# Mutations in a nanobody against a gamma-glutamylcyclotransferase family protein

The target is a gamma-glutamylcyclotransferase family protein from Bacillaceae. All structures and binding effects here are computed, not measured, and may be mistaken.

Target: MNKTFHVFVYGTLRQHEPNHYLLKKAKCLARQCWTYGVLYDTGFRYPAMVSGTKQRVYGELYEVNEDQLKRLDWLEGYEGEGMANEYDRIIQTVYTDSGTVQAYMYVYSPEKVTTLTEIKSGDWKCHKLSKE

Starting nanobody: QVQLQESGGGLVQAGGSLRLSCAASEHTFSTLVMGWFRQAPGKEREFVAAIFPSGGSTYYADSVKGRFTISRDNAKRTQYLQMSSLKPEDTAVYYCAARKRRRGPVGEEWFDYWGQGTQVTVSS

This is the structural model for those sequences.
């Protein structure tokens, strides 16, 4: 049996975003969902979230296999636990219309966002449109 | 500034093997994401393979997966591309590439430093 994983995506991997092609064969479990965290603009045309308890980050939920997860890790600069990663991959609760699910997501550590602009809406797509 | 120099190209028969090397000028090599691209005549340059700084995580284009192996030796400031089961379609100029940023797609616009290229010709 092939192992599968749930992944929450909130930035360039979302539908109609530049890196969505990595998920084109993956099953979309929720088109609209959220997790607790704070969203930031990195200034390089992609966002980063930090885990949190009060604010929401909006995104999408996908089911992926091991090969797809490896490709996502590569995109996000995640080499492994304890490594010098750009994003860390964590497991956190995602809230959907159907209930909750534990999912992987890619986050910055808090020290990496001290100079970044917060996206108060928690929604990368809305943020991009407001900048246009 | 990183200078990259490829070597190991040449003529090889279909089904054969070839190992490319790319030496870097800087001790900061160990912090770079390293990669290989190739360009066949009349075609755009395309991604082949890449490897993270630690050497433990690799990524391959579908066309070479299972036939090519990328590796690196940070002490020697060198990366390698072991090519096996070569096909005439693998004929191209192969370029060593590097980037500082860990996150990003594998497109050539995401790589900062480039070698001059080495010719690989696979005869039928």
């Amino acid at each position: 049996m092939n192992k599968t994983f749930h992944v929450f995506v909130y930035g360039t991997l979302r539908q109609h975003e530049p890196n969505h092609y990595l998920l084109k064969k993956a099953k979309c479990l929720a088109r609209q969902c959220w997790t607790y965290g704070v969203l930031y603009d990195t200034g390089f045309r992609y966002p980063a979230m930090v885990s949190g308890t009060k604010q929401r980050v909006y995104g999408e939920l996908y089911e992926v296999n091991e090969d797809q997860l490896k490709r996502l890790d590569w995109l996000e600069g995640y080499e492994g636990e304890g490594m010098a990663n750009e994003y860390d991959r964590i497991i956190q609760t995602v809230y959907t219309d159907s209930g909750t699910v534990q999912a992987y997501m890619y986050v910055y550590s808090p020290e990496k966002v001290t100079t970044l602009t917060e996206i108060k809406s928690g929604d990368w797509k809305c943020h991009k449109l407001s900048k246009e | 500034q990183v200078q990259l120099q490829e070597s190991g190209g040449g003529l090889v028969q279909a089904g054969g093997s070839l190992r490319l090397s790319c030496a870097a000028s800087e001790h900061t090599f160990s912090t770079l994401v390293m990669g290989w691209f190739r360009q066949a005549p009349g075609k755009e340059r395309e991604f082949v393979a890449a490897i993270f700084p630690s050497g433990g995580s690799t990524y391959y284009a579908d066309s070479v997966k299972g036939r090519f192996t990328i590796s690196r030796d940070n002490a020697k400031r060198t990366q390698y591309l072991q090519m096996s089961s070569l096909k005439p379609e693998d004929t191209a100029v192969y370029y060593c590439a590097a980037r500082k940023r860990r996150r990003g797609p594998v497109g050539e616009e995401w790589f900062d430093y480039w070698g001059q290229g080495t010719q690989v010709t696979v005869s039928s």

Numbering is sequential along each chain, not by an antibody scheme. The nanobody's Val33, Ala50, Phe52, Tyr59 and Val106 surround the target's helical Trp74. CDR2 also reaches target Glu79, while CDR3 presents Arg101, Arg102 and Arg103 to target Glu86, Glu79 and Glu76, respectively. Each mutant is built on, and compared with, the best design so far, the incumbent. All mutations are in the nanobody.

Mutant 1. Serine 54 goes to arginine, arginine 101 to leucine and proline 105 to glycine. On the target, Ser54 hydrogen-bonds to Glu79, Arg101 engages Phe44, Tyr46 and Glu86, and Pro105 rests on Leu75. The mutant ranks far lower. Arg54 and Leu101 find no lasting partners and Gly105 only grazes the surface, so the combined loss of contacts probably explains it.

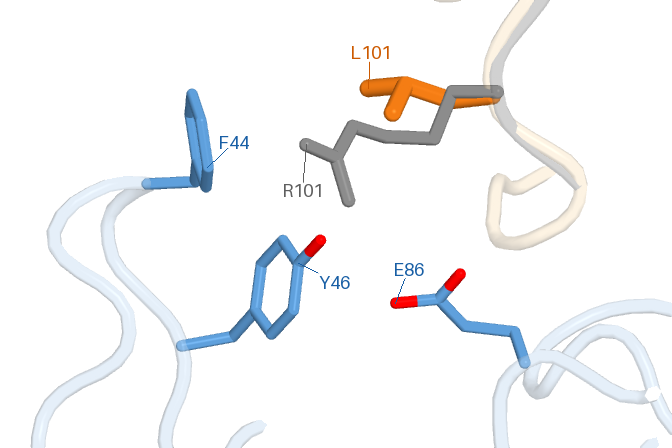
Arginine 101 to leucine near target Phe44, Tyr46 and Glu86, with the old side chain gray, the new one orange and target residues blue. Only one of the repeated predictions is pictured each time, with dashes for its possible hydrogen bonds; the text follows the consensus of the predictions, so the two can differ.

Mutant 2. Alanine 50 becomes aspartate, glycine 55 tryptophan and arginine 102 leucine. Ala50 lies against target Trp74, Gly55 skims Glu79, and Arg102 pairs with Glu79 and holds Ala84. This is a much poorer predicted binder, with no reliable placement. Putting a charge against Trp74 and removing a salt bridge are both plausible causes.

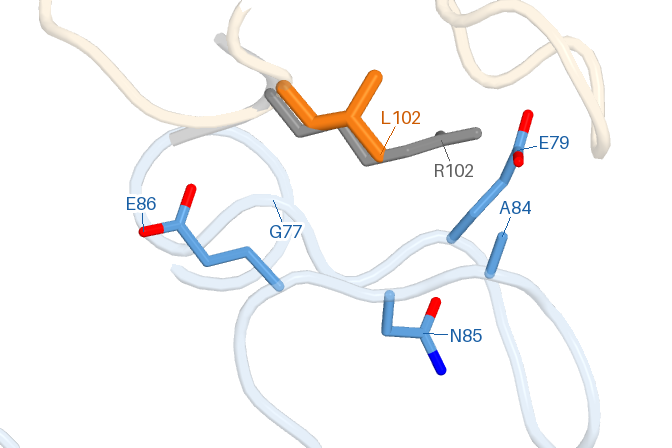
Arginine 102 to leucine, laid onto the earlier design's pose, near target Glu79, Ala84 and Glu86.

Mutant 3. Glycine 56 changes to valine in CDR2 and glycine 107 to leucine in CDR3; neither glycine has a persistent target contact. The pair is predicted to improve binding and joins the incumbent. Neither new side chain engages the target, but Ser57 now leans on target Glu79, and Arg101 and Trp110 on Tyr46. Replacing flexible glycines may steady the loops.

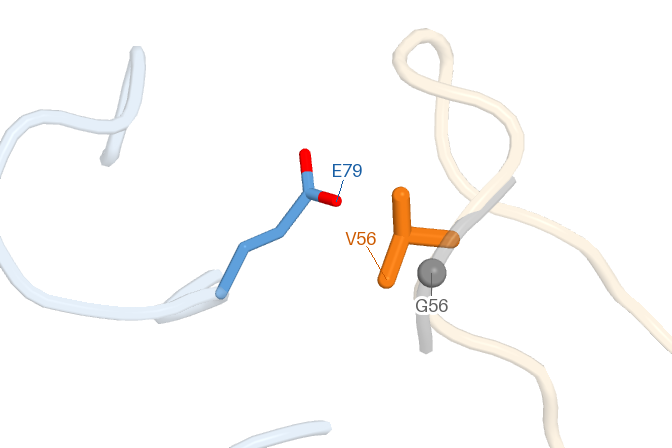
Glycine 56 to valine near target Glu79.

Mutant 4. The mutations are threonine 31 to arginine, phenylalanine 52 to serine and tyrosine 59 to methionine. Thr31 is free of the target, Phe52 covers its Trp74, Gly77 and Glu79, and Tyr59 lies on Arg71 and Trp74. The mutant ranks higher, and all three carry forward. Ser52 hydrogen-bonds to Glu79, Met59 preserves the packing, and Arg31 makes no contact. Removing the phenyl ring may let CDR2 settle closer, since Val56 and Ser57 gain contacts.

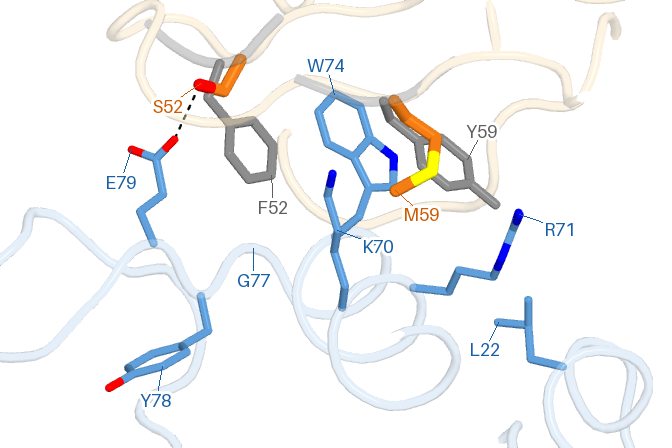
Phenylalanine 52 to serine and tyrosine 59 to methionine near target Arg71, Trp74 and Glu79.

Mutant 5. Isoleucine 51 goes to lysine, valine 106 to leucine and tryptophan 110 to aspartate. Ile51 brushes target Trp74, Val106 sits against it, and Trp110 has no regular partner. Predicted binding is about unchanged, so the incumbent stays. The new residues behave much like the old, and gains at target Lys70 and Trp74 may offset losses at Glu79, Phe44 and Ala84.

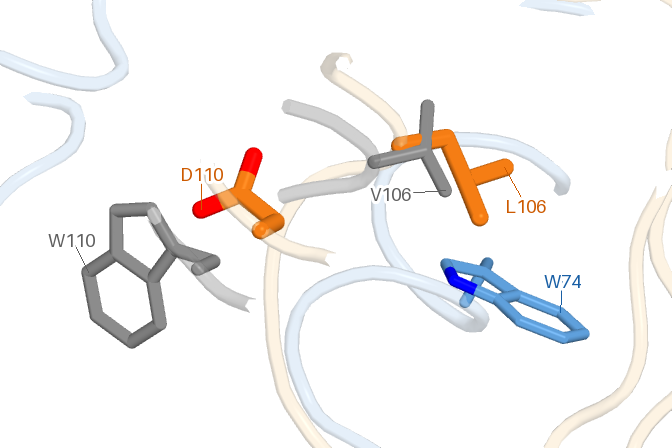
Valine 106 to leucine and tryptophan 110 to aspartate, with target Trp74.

Mutant 6. Serine 57 becomes threonine and proline 105 glycine. Ser57 touches target Trp74 and hydrogen-bonds to Glu79 through both backbone and side chain; Pro105 rests on Leu75. The combination is computed to be strongly unfavorable. The nanobody shifts: Gly105 bonds to target Tyr21 and Trp110 moves onto Trp74, while Thr57 lacks the Glu79 bonds and Met59 and Asp62 leave target Arg71. The displacement is the likely cost.

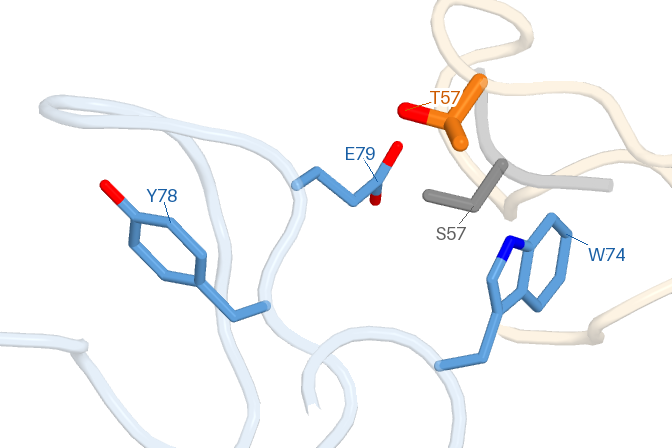
Serine 57 to threonine near target Trp74, Tyr78 and Glu79.

Mutant 7. Isoleucine 51 changes to glutamate, serine 54 to asparagine and glycine 104 to tyrosine. On the target, Ile51 skims Trp74, Ser54 bonds to Glu79, and Gly104 pairs backbone to backbone with Leu75. The set is predicted to impair binding severely. Tyr104 reaches target Phe44 and Tyr46, but the Leu75 bond goes, as do Glu79 bonds from positions 52, 54 and 57. The new aromatic contact apparently cannot compensate.

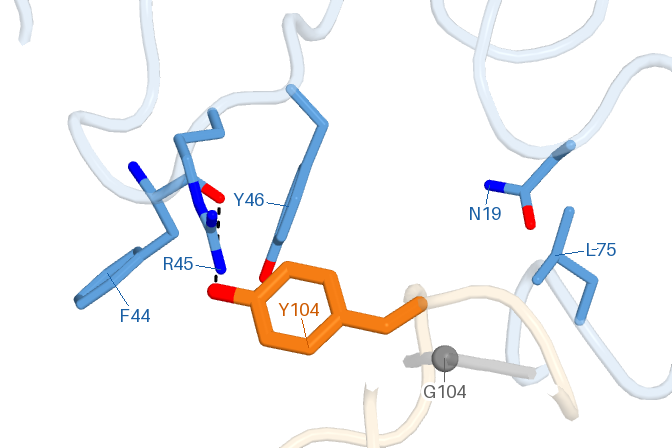
Glycine 104 to tyrosine near target Phe44, Tyr46 and Leu75.

Mutant 8. In CDR3, arginine 102 goes to valine, arginine 103 to leucine and glycine 104 to valine. The arginines form salt bridges with target Glu79 and Glu76, Arg103 also bonds to Thr12 and Glu86, and Gly104 bonds to Leu75. The mutant ranks far lower. Leu103 still fits against target Tyr46, Glu76 and Tyr87, but all these polar links vanish, suggesting that hydrophobic packing is insufficient on this acidic patch.

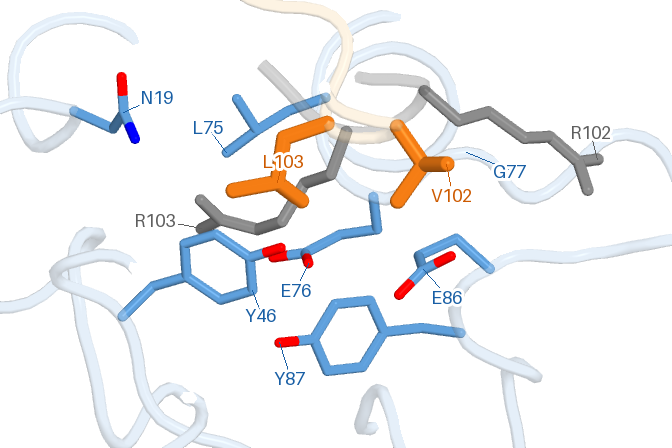
Arginine 103 to leucine and arginine 102 to valine near target Tyr46, Glu76, Glu86 and Tyr87.

Mutant 9. Serine 52 becomes aspartate, threonine 58 valine and arginine 101 lysine. Ser52 bonds to target Glu79, Thr58 grazes Lys70 and Trp74, and Arg101 contacts Phe44 and Tyr46. Together they are predicted to diminish binding sharply. No dependable pose emerges; repulsion between Asp52 and Glu79 is a plausible contributor.

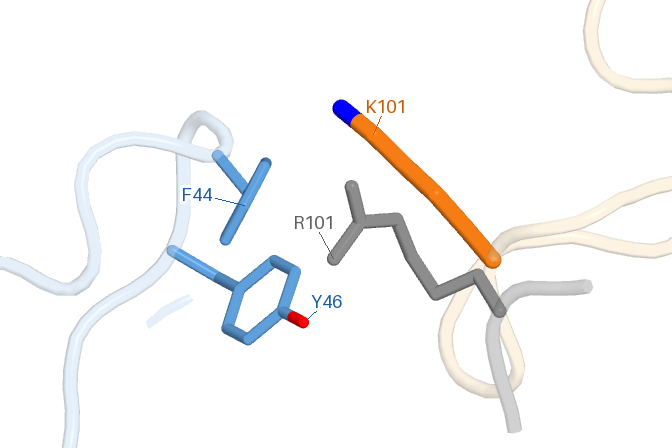
Arginine 101 to lysine near target Phe44 and Tyr46.

Mutant 10. The mutations are serine 54 to histidine, serine 57 to tyrosine and arginine 99 to isoleucine. Both serines bond to target Glu79; Ser57 also meets Trp74, which Arg99 only brushes. The result is a far poorer predicted binder. His54 reaches target Met83 and Tyr57 spreads to Lys70 and Asp73, but Met59, Asp62 and Lys65 lose contacts with target Arg71 and Asp67. The larger rings may lever that edge away.

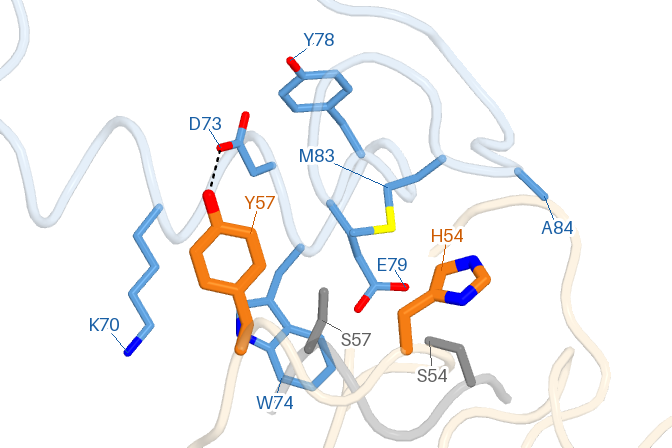
Serine 57 to tyrosine and serine 54 to histidine near target Lys70, Asp73, Trp74, Glu79 and Met83.

Mutant 11. Valine 33 changes to phenylalanine, alanine 50 to aspartate and arginine 102 to lysine. The first two flank target Trp74, while Arg102 pairs with Glu79 and bonds to the backbone of Gly77 and Ala84. The mutant ranks much lower. The pose moves, Phe33 leaves Trp74 although Asp50 bonds to it, and Lys102 merely lies against target Glu86. Crowding and the loss of arginine's branched hydrogen-bond donors may both matter.

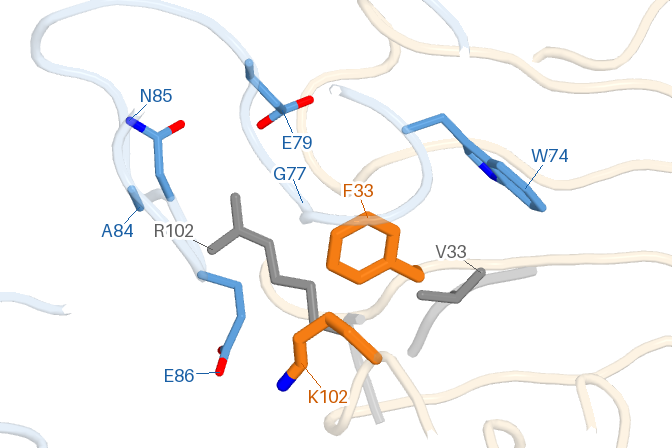
Arginine 102 to lysine and valine 33 to phenylalanine near target Trp74, Gly77, Glu79 and Glu86.

Mutant 12. Serine 52 goes to aspartate, serine 54 to arginine and valine 106 to isoleucine. The serines bond to target Glu79 and Val106 lies on Trp74. These changes are computed to be highly unfavorable. Ile106 keeps its contact and Arg54 gains a salt bridge with Glu79, but Asp52 brings a like charge close and Ser57 loses its bonds there. One ion pair seemingly cannot replace that network.

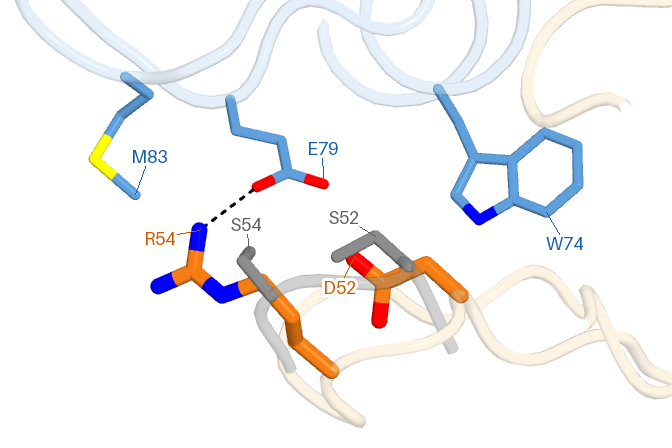
Serine 52 to aspartate and serine 54 to arginine near target Trp74, Glu79 and Met83.

Mutant 13. Serine 57 becomes threonine, proline 105 glycine and tryptophan 110 aspartate. Ser57 contacts target Trp74 and Glu79, Pro105 rests on Leu75, and Trp110 is unengaged. The trio is predicted to boost binding and enters the incumbent. Thr57 keeps both Glu79 bonds, Met59 gains target Lys70, and Arg103 gains Leu75. Only Asp110, which just skims target Tyr21, distinguishes this from mutant 6. Removing Trp110 may prevent the shifted pose, a benefit that depends on context, given the neutral mutant 5.

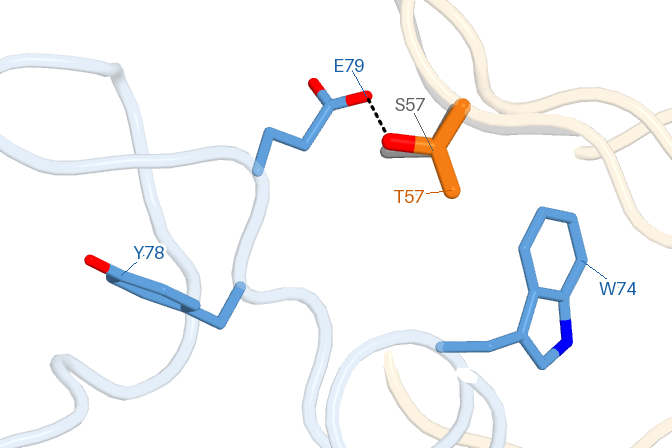
Serine 57 to threonine beside target Trp74, Tyr78 and Glu79.

Mutant 14. Serine 52 changes to glycine, methionine 59 to tyrosine and valine 106 to leucine. Ser52 bonds to target Glu79, Met59 spans Lys70, Arg71 and Trp74, and Val106 meets Trp74. This is a much poorer predicted binder. Tyr59 and Leu106 add hydrogen bonds to target Arg71 and Tyr21, but positions 52 and 57 release Glu79, and Asp62 loses its salt bridge. Those losses probably outweigh the gains.

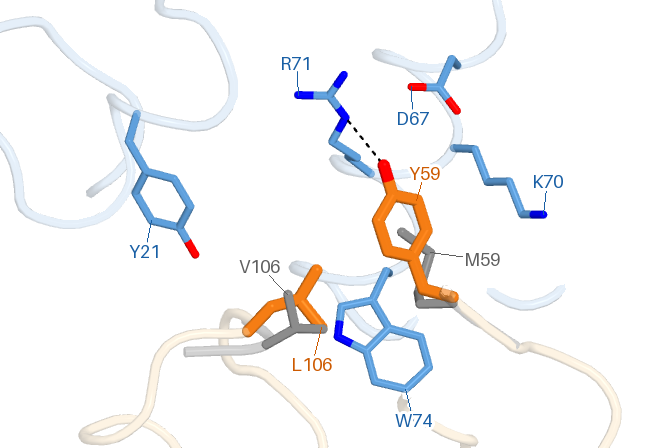
Methionine 59 to tyrosine and valine 106 to leucine near target Tyr21, Lys70, Arg71 and Trp74.

Mutant 15. Serine 52 goes to arginine, threonine 57 to serine and glycine 105 to proline. Ser52 and Thr57 bond to target Glu79, Thr57 also touches Trp74, and Gly105 skims Tyr21, Trp74 and Leu75. The mutant ranks far lower. Pro105 regains Leu75, while Arg52 lies across Trp74 and Glu79 without a salt bridge, and Ser57 lacks the Trp74 contact and backbone bond. Arginine's bulk may be responsible, though the two reversions could contribute.

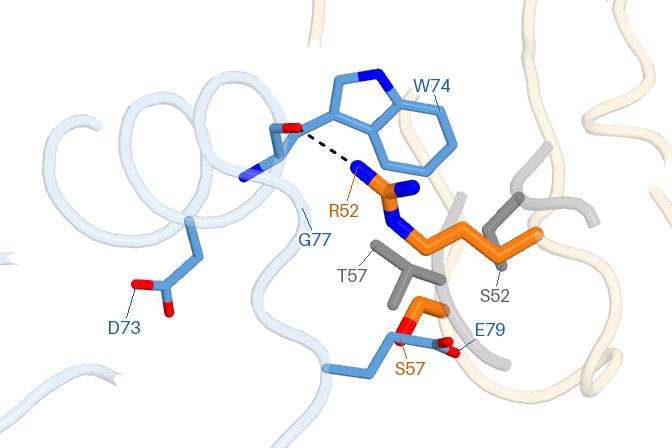
Serine 52 to arginine and threonine 57 to serine near target Trp74, Gly77 and Glu79.

Mutant 16. Methionine 59 becomes glycine, arginine 102 glutamate and glycine 105 serine. Met59 covers target Lys70, Arg71 and Trp74, Arg102 pairs with Glu79 beside Glu86, and Gly105 makes only glancing contact. The set is predicted to impair binding greatly, leaving no credible pose. Reversing a charge between two glutamates and stripping away the methionine packing are both likely costs.

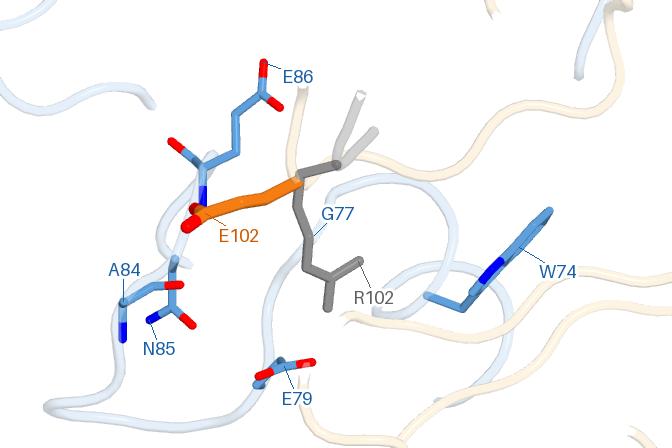
Arginine 102 to glutamate near target Gly77, Glu79 and Glu86.

The best design is mutant 13, which includes the mutations of mutants 3 and 4. It ranks far higher than the start and has a confidently predicted interface.

Final nanobody: QVQLQESGGGLVQAGGSLRLSCAASEHTFSRLVMGWFRQAPGKEREFVAAISPSGVTTMYADSVKGRFTISRDNAKRTQYLQMSSLKPEDTAVYYCAARKRRRGGVLEEDFDYWGQGTQVTVSS

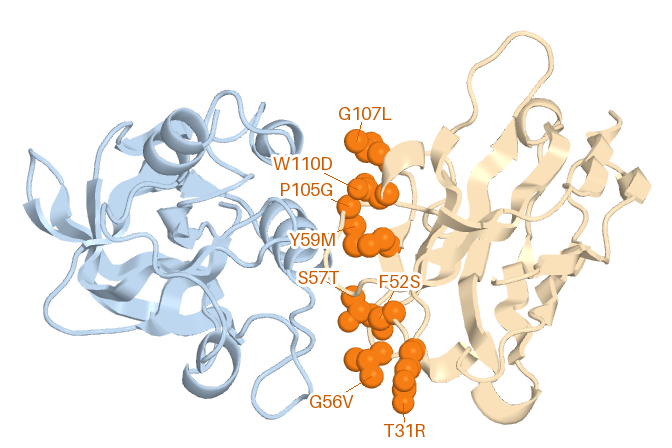
The final complex, with the target pale blue, the nanobody pale orange and side chains that differ from the start as orange spheres.

The predictions favor a binder that surrounds target Trp74 with modest nonpolar side chains, here Val33, Ala50, Met59 and Val106, with Leu107 against target Tyr21. At target Glu79 they favor small hydroxyl donors: Ser52, Ser54 and Thr57. In CDR3, they favor Arg102 and Arg103 for target Glu79 and Glu76, and Gly104 for backbone bonds to Trp74 and Leu75. Framework Asp62 and Lys65 complete the site by pairing with target Arg71 and Asp67. Thr57 and Gly105 are favored together when Asp110 accompanies them.

The predictions disfavor acids at 50, 52 or 102, bulky residues at 52, 54 or 57, and replacement of Arg102, Arg103 or Gly104. Since mutations come in groups, these individual preferences remain inferences.